Single changes to an antibody Fv designed against a DUF4250 protein

The starting design is an antibody Fv modelled against a DUF4250 domain-containing protein from Mycoplasmatota, where it sits mainly over the strands and loops near the C-terminus. All structures and outcomes here are computed predictions, and none has been tested in the laboratory.

Target sequence: MSTLLKMDPHIVLSLVNTKLRDRGKSLDGVCEELGVDKHLIDAFLGEIGYHYDPLLNRYAASPSPSR

Starting design: VH: QVQLQESGPGLVKPSETLSLTCSVSGGSISGYSWTWIRQPPGKGLEWVGYIHGDGQTNYNPSLKSRITISVAPSKNHFSLELTSMTAADTAVYYCARATFPGNSGIDYWGQGTLVTVSS VL: DIVMTQSPVSLPVTPGEPASISCNSSQSPLLSDDSIRRDWYLQKPGQSPKLMIYLISKRAFGVPDRFSGSGSGTDFTLKISRVEAEDVGVYYCMQVVPGSLTFGPGTRVDIK

Computed backbone of the complex, before any changes:
């Protein structure tokens, strides 16, 4: 497991959203750069109420997704 | 039950600004995302823009320079302004809830309001 | 810009028979499948659109099980196993990729 997912989730949120703002960055590309599984980072940020919004290309505060 | 209702003028003169409001009832505007979609008479659906309850937006690139979408959480409303209207902007305008972080697509739609641009 | 196409443009159907509607997207194949959403909407005459299928194959609440969705790559399909009179209207596919939400041009389904 990446040491990233042992950090404060709000710090990770800020880091991931900053990298997504970079021109040309996709969520898959950011996850590859950080060496983290996308599904694990989704669960990690989901614990603080943040979920990926594809139209904004960032993690945004939202209710948990339904299965 | 979440319900959405569009309100605003049905007739707009060329070059003027369209201003529409969507009233949301049966649920909070915060924590969800909201969209405007339009449909010219007899034609297909076109996405206008999108706003998250925190105020962040994304707009259809073909309209982007003319769009402002905003939220008024205290009134449980969100709104659309579209500047420099032309006959090509005549359409039924729908407001709708988009649940992309929540996984269901565009699940609640207003009844739509026809906006006609007439010289 | 992403171009969506639908086939057929018009689909006359006989009640009780199956129907199939296809959608194709011009998107780059480099996009992740997890970042892409694909839905189907029905607009009955005089009504607002209604969500039928989301995430390619999941039926929205209250949608009968005669409706199903499938897809792979840049193509996705809506099927109705036995068409009923209440199924008439225009069916729109829709796709979300990062930064873009695009509807297909629509397929009109009418009873023959």
């Amino acid at each position: 497991m990446s040491t990233l997912l042992k950090m404060d989730p709000h710090i990770v949120l800020s880091l991931v959203n900053t990298k997504l703002r970079d021109r040309g960055k996709s969520l898959d590309g950011v996850c590859e750069e950080l060496g983290v599984d996308k599904h694990l980072i989704d669960a990690f940020l989901g614990e603080i109420g943040y979920h990926y919004d594809p139209l904004l290309n960032r993690y945004a505060a939202s209710p948990s997704p339904s299965r | 039950q979440v319900q959405l209702q569009e309100s605003g003028p049905g007739l707009v003169k060329p070059s003027e600004t369209l201003s529409l409001t969507c009233s949301v009832s049966g649920g909070s505007i915060s924590g969800y995302s909201w969209t405007w979609i339009r449909q010219p008479p007899g034609k297909g659906l076109e996405w206008v823009g999108y706003i998250h309850g925190d105020g962040q937006t994304n707009y259809n690139p073909s309209l982007k320079s003319r769009i402002t979408i905003s939220v008024a959480p205290s009134k449980n409303h969100f709104s659309l302004e579209l500047t420099s209207m032309t006959a090509a902007d005549t359409a039924v305008y729908y407001c709708a809830r988009a649940t992309f972080p929540g996984n269901s697509g565009i699940d609640y739609w207003g009844q739509g309001t026809l906006v006609t641009v007439s010289s | 810009d992403i171009v969506m196409t639908q086939s057929p443009v018009s689909l006359p159907v006989t009640p009780g028979e199956p129907a199939s509607i296809s959608c194709n997207s011009s998107q780059s194949p480099l996009l992740s499948d997890d970042s892409i959403r694909r839905d189907w909407y029905l607009q009955k005459p005089g009504q607002s659109p209604k969500l039928m299928i989301y995430l390619i194959s999941k039926r929205a609440f209250g949608v009968p099980d005669r409706f199903s969705g499938s897809g792979s790559g840049t193509d996705f399909t809506l099927k109705i196993s036995r068409v009923e009179a209440e199924d008439v209207g225009v069916y729109y596919c829709m796709q979300v990729v990062p930064g873009s939400l695009t509807f297909g041009p629509g397929t009109r389904v009418d009873i023959k």

Residues are numbered sequentially along each chain, not by an antibody scheme. The target's Leu55 projects from a loop into a cradle of VH Trp47, Tyr50, Asn58 and Phe100 and VL Val96 and Leu101, while its neighbor Pro54 rests against VH Phe100 and VL Arg37 and Val96. VH Tyr50 hydrogen bonds to target Asp53, VH His52 to the backbone of target Ala61, and VH Asp54 and Gln56 engage target Arg58. VL Ser32 and Asp34 reach a helical region of the target. Each mutant is compared with the template, meaning the best design so far.

VH G31A is predicted to be deleterious. In the template, this CDR-H1 glycine only grazes target Ala61, Ser62 and Pro63. With alanine the complex cannot be placed reliably, so there are no new contacts to explain the loss. The starting design remains the template.

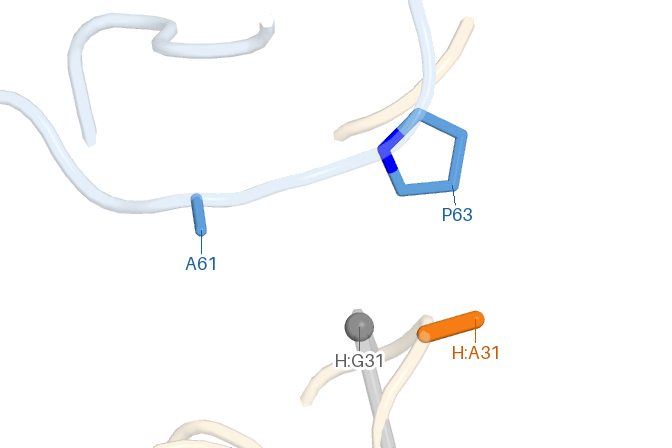
VH G31A laid onto the template's pose, with the old residue in gray, the new one in orange, and target Ala61 and Pro63 in blue. Throughout, dashed lines are the polar contacts of just the one model drawn; the description keeps to bonds found in a majority of the models.

VH G31Y, at the same position, is predicted to be neutral. Tyrosine turns the glycine's glancing contact into packing against target Ala61, with no net gain. Since so large a ring is tolerated, simple lack of room is unlikely to explain the alanine result. Glycine stays.

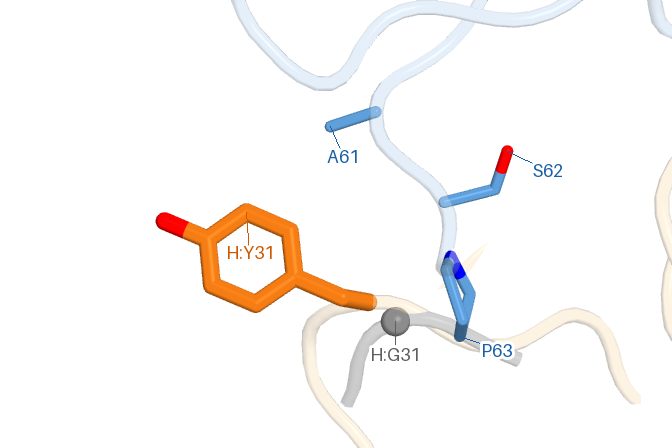
VH G31Y beside target Ala61, Ser62 and Pro63.

With VL S32K, predicted affinity is about the same. The CDR-L1 serine hydrogen bonds to target Asp28 and Lys38, whereas lysine finds no lasting partner, not even the oppositely charged aspartate. This suggests that the serine's bonds contribute little, as is common where water can compete for polar groups. The change is not kept.

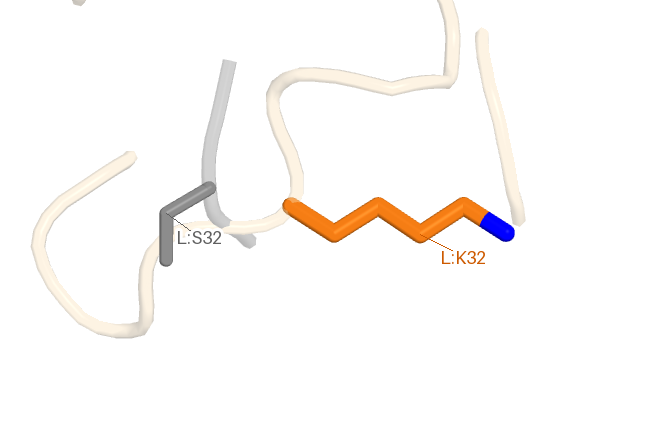
VL S32K, with the template laid onto the mutant's pose and no target residue near enough to draw.

VL G99W is expected to hurt binding. The CDR-L3 glycine lies just within reach of target Leu55, and the tryptophan mutant has no dependable modelled position on the target. An indole may crowd the cradle, or the loop may need glycine's backbone freedom. The template is unchanged.

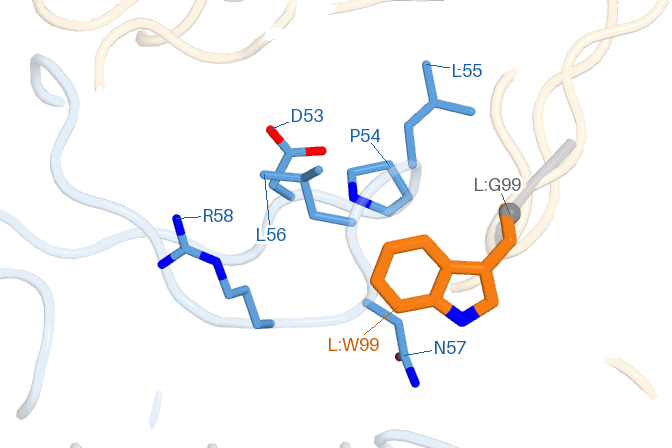
VL G99W laid onto the template's pose, next to target Asp53 through Arg58.

VH P101S is predicted to be beneficial. The CDR-H3 proline lies against target His51, Asp53 and Ser62. Serine preserves the packing with His51 and Asp53 and forms a hydrogen bond to Ser62. All of these target residues are polar, so a small hydroxyl side chain plausibly suits them better than proline's hydrocarbon ring. This mutant becomes the template.

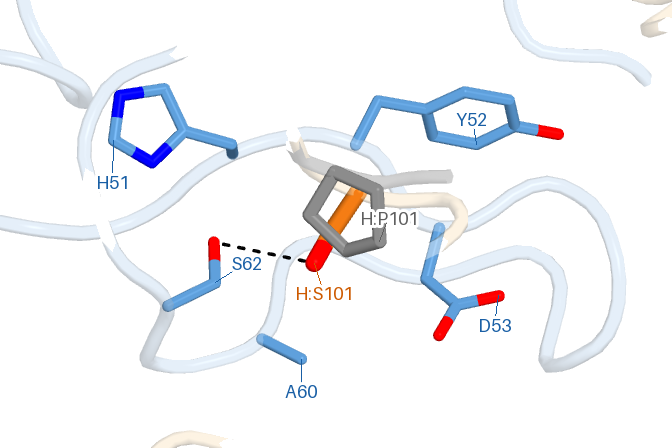
VH P101S among target His51, Asp53, Ser62 and their neighbors.

VH N58S is predicted to boost binding greatly. In the current template, the CDR-H2 asparagine hydrogen bonds to the backbone of target Leu55, while the shorter serine only brushes Leu55 and Leu56. The contacts alone do not explain so large a gain. One possibility is that a smaller residue lets the target loop settle more comfortably between VH and VL. The change joins VH P101S in the template.

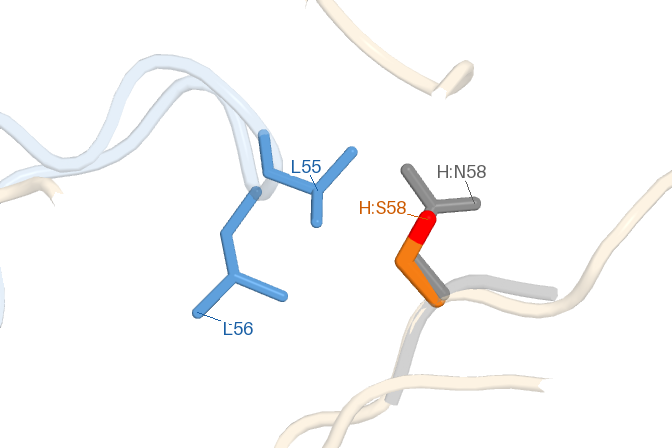
VH N58S near target Leu55 and Leu56.

VL P98Y is computed to be unfavorable. The template's CDR-L3 proline rests on target Asn57. Tyrosine contacts both Leu56 and Asn57, and its backbone hydrogen bonds to that of target Pro54. VH Ser58 also gains packing with target Leu55 and a bond to its backbone. Added contacts therefore need not improve a design; perhaps proline's rigidity is worth more to this loop. Proline is retained.

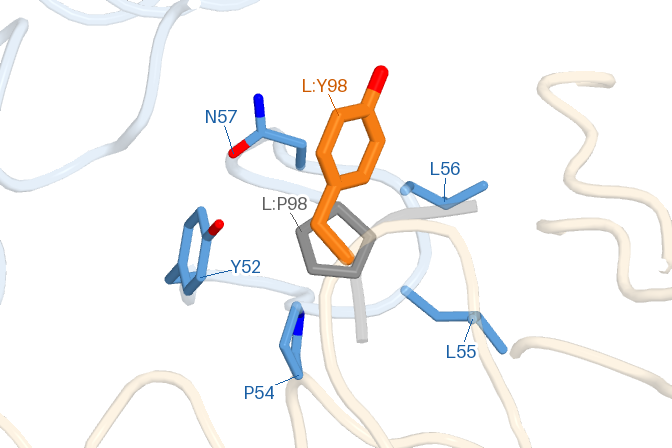
VL P98Y with target Tyr52 and Pro54 through Asn57.

Predicted affinity is far lower with VL V97D. The valine makes only marginal contact with target Pro54 and Leu55, yet aspartate leaves the complex without a reliable arrangement. A charge beside this nonpolar patch may be costly to shield from water, or valine may support the shape of CDR-L3. The change is dropped.

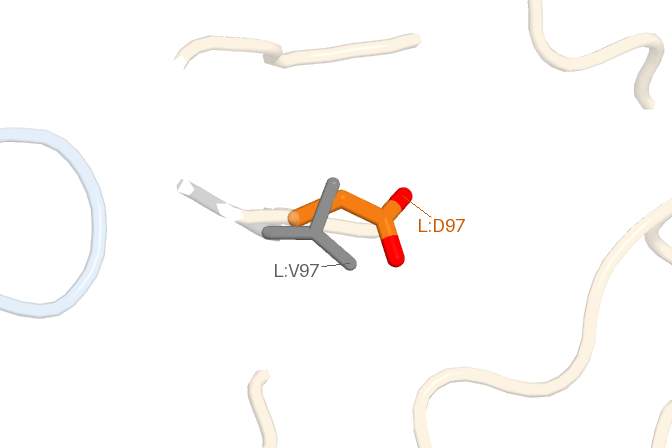
VL V97D laid onto the template's pose, with no target residue close enough to show.

VH T57G is predicted to be neutral. Threonine and glycine both just skim target Leu56, although neighboring VH Gln56 loses its packing against that leucine in the mutant. The threonine side chain seems to do little at the interface, and the template stays as it is.

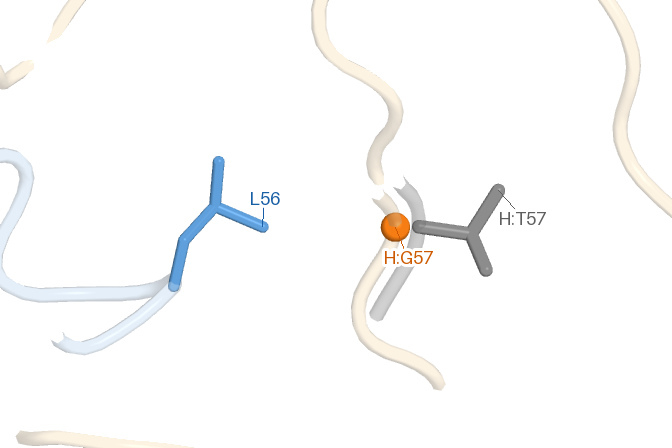
VH T57G beside target Leu56.

VL Y54K leaves predicted binding essentially unchanged. This framework tyrosine has only a faint contact with target Ser66, and lysine makes no consistent one. VL Arg37 also stops packing against target Pro54, at no evident net cost. The position appears peripheral, and the change is not carried forward.

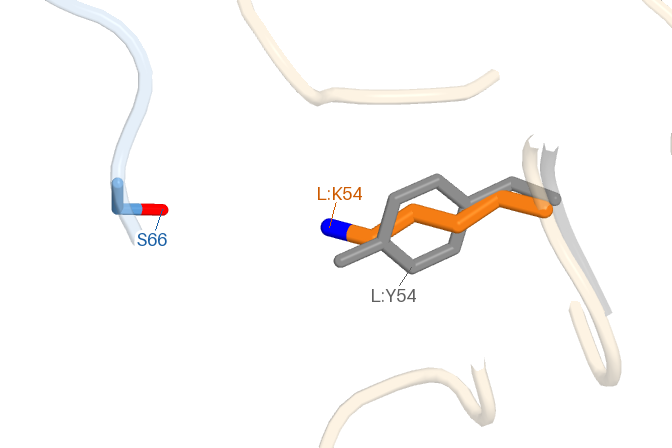
VL Y54K near target Ser66.

VH S33M is predicted to diminish binding sharply. The small CDR-H1 serine sits at the edge of contact with target Asp53, while methionine reaches over to target Ser62. Those are residues that VH Ser101 also engages, so a long nonpolar chain may intrude on a polar site that is already filled. A close approach of like charges, VL Asp34 and target Asp42, disappears without rescuing the mutant. Serine stays.

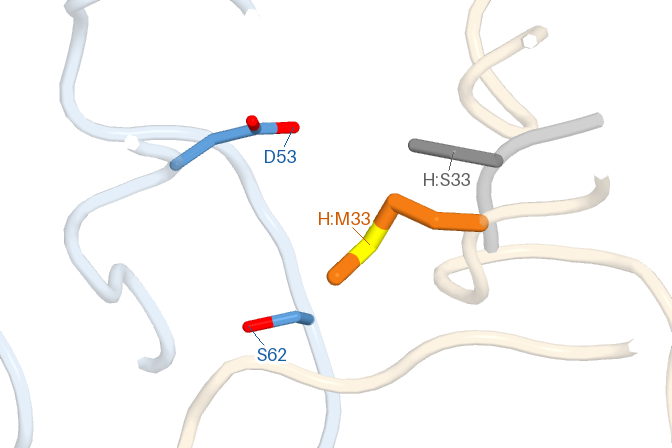
VH S33M with target Asp53 and Ser62.

VH G102S is expected to help. The CDR-H3 glycine lies loosely along target Ser62, Pro63, Pro65 and Ser66, whereas serine hydrogen bonds to the backbone of Pro63. That bond probably helps hold the target's C-terminal tail in place. VL Ser32 also regains a bond to target Asp28, though the neutral VL S32K result suggests this matters less. The change enters the template alongside VH N58S/P101S.

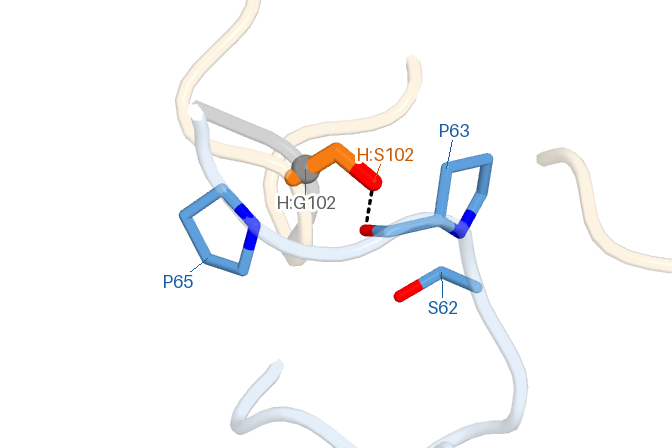
VH G102S next to target Ser62, Pro63 and Pro65.

VL G99F is computed to be highly unfavorable. In the current template the glycine's backbone hydrogen bonds to the backbone of target Leu55, and with phenylalanine no trustworthy binding geometry emerges. Together with the tryptophan result, this suggests that an aromatic side chain is incompatible with the loop's close approach to the target. Glycine is kept.

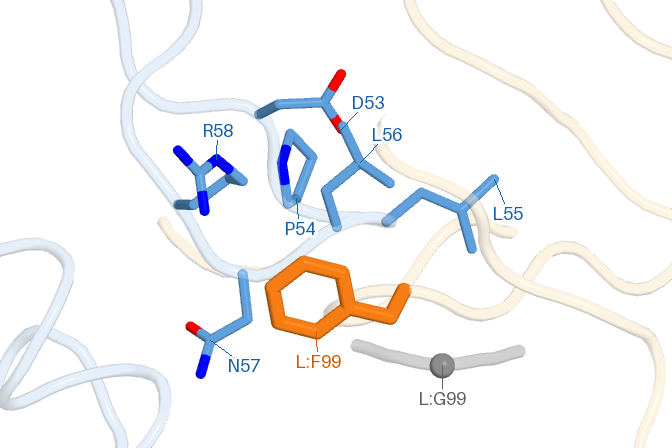
VL G99F laid onto the template's pose, beside target Asp53 through Arg58.

VH F100N is predicted to be strongly deleterious. Phenylalanine covers target Pro54 and Leu55, but asparagine leaves them and hydrogen bonds to target Ser62. VH Ser101 then loses its own bond to Ser62 and its packing with target His51 and Asp53. New contacts from VH Ser58 to target Leu55 and from VL Gly99 to target Pro54 do not compensate. The ring likely both buries nonpolar surface and positions its neighbor, and it stays in the template.

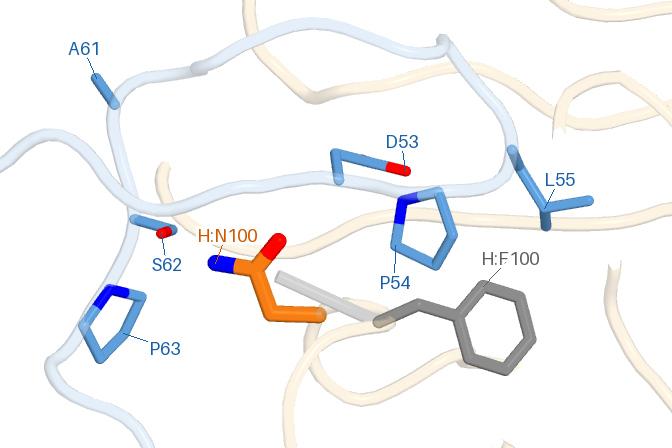
VH F100N with target Asp53 through Leu55 and Ala61 through Pro63.

Predicted affinity is lower with VH S102R. Arginine keeps the serine's bond to the backbone of target Pro63, adds one to the backbone of Ser64, and lies against Pro63 and Pro65. Elsewhere, VL Ser32 loses its bond to target Lys38. These contacts do not clearly account for the decline, though immobilizing a long, charged side chain may cost more than it returns. Serine is retained.

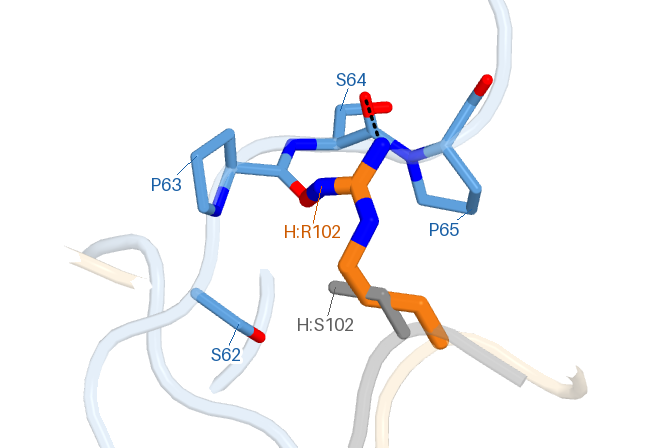
VH S102R along target Ser62 through Pro65.

The best design overall is VH N58S/P101S/G102S with VL unchanged. Its predicted affinity is far higher than that of the starting design, and its interface is modelled with confidence.

Final design: VH: QVQLQESGPGLVKPSETLSLTCSVSGGSISGYSWTWIRQPPGKGLEWVGYIHGDGQTSYNPSLKSRITISVAPSKNHFSLELTSMTAADTAVYYCARATFSSNSGIDYWGQGTLVTVSS VL: DIVMTQSPVSLPVTPGEPASISCNSSQSPLLSDDSIRRDWYLQKPGQSPKLMIYLISKRAFGVPDRFSGSGSGTDFTLKISRVEAEDVGVYYCMQVVPGSLTFGPGTRVDIK

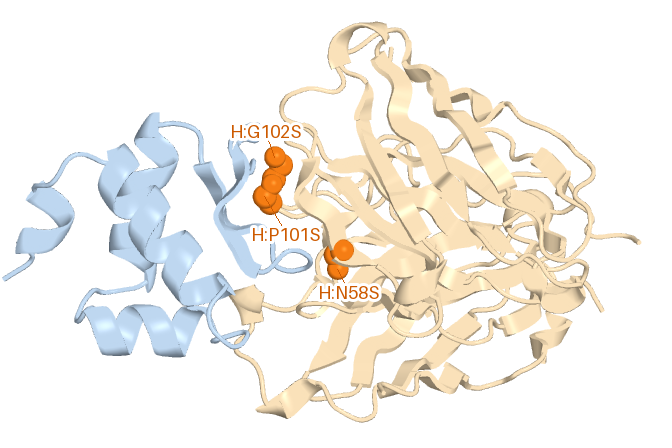
The final complex, with the target in pale blue, the Fv in pale orange, and the side chains of VH N58S/P101S/G102S as orange spheres.

Against this target, the predictions favor a hydrophobic cradle for the Pro54 and Leu55 loop, built from aromatic VH Trp47, Tyr50 and Phe100 and aliphatic VL Val96 and Leu101. Of these, only Phe100 is probed by a change; the others are inferred from their contacts, as are the roles of VH Tyr50 and His52 in hydrogen bonding to target Asp53 and Ala61. Around the cradle, the predictions favor a small serine at VH 58 and keeping VL Val97, Pro98 and Gly99. Toward the target's tail, they favor serines at VH 101 and 102, which hydrogen bond to target Ser62 and the backbone of Pro63.

They disfavor replacing VH Phe100 with a polar amide, putting aromatic rings at VL 98 or 99, and placing a negative charge at VL 97, as well as methionine at VH 33, arginine at VH 102 and alanine at VH 31. The changes tried at VL 32, VL 54 and VH 57 make little difference. Overall, predicted binding gains from small polar side chains around an intact hydrophobic center, while larger ones bring no benefit even when they add contacts.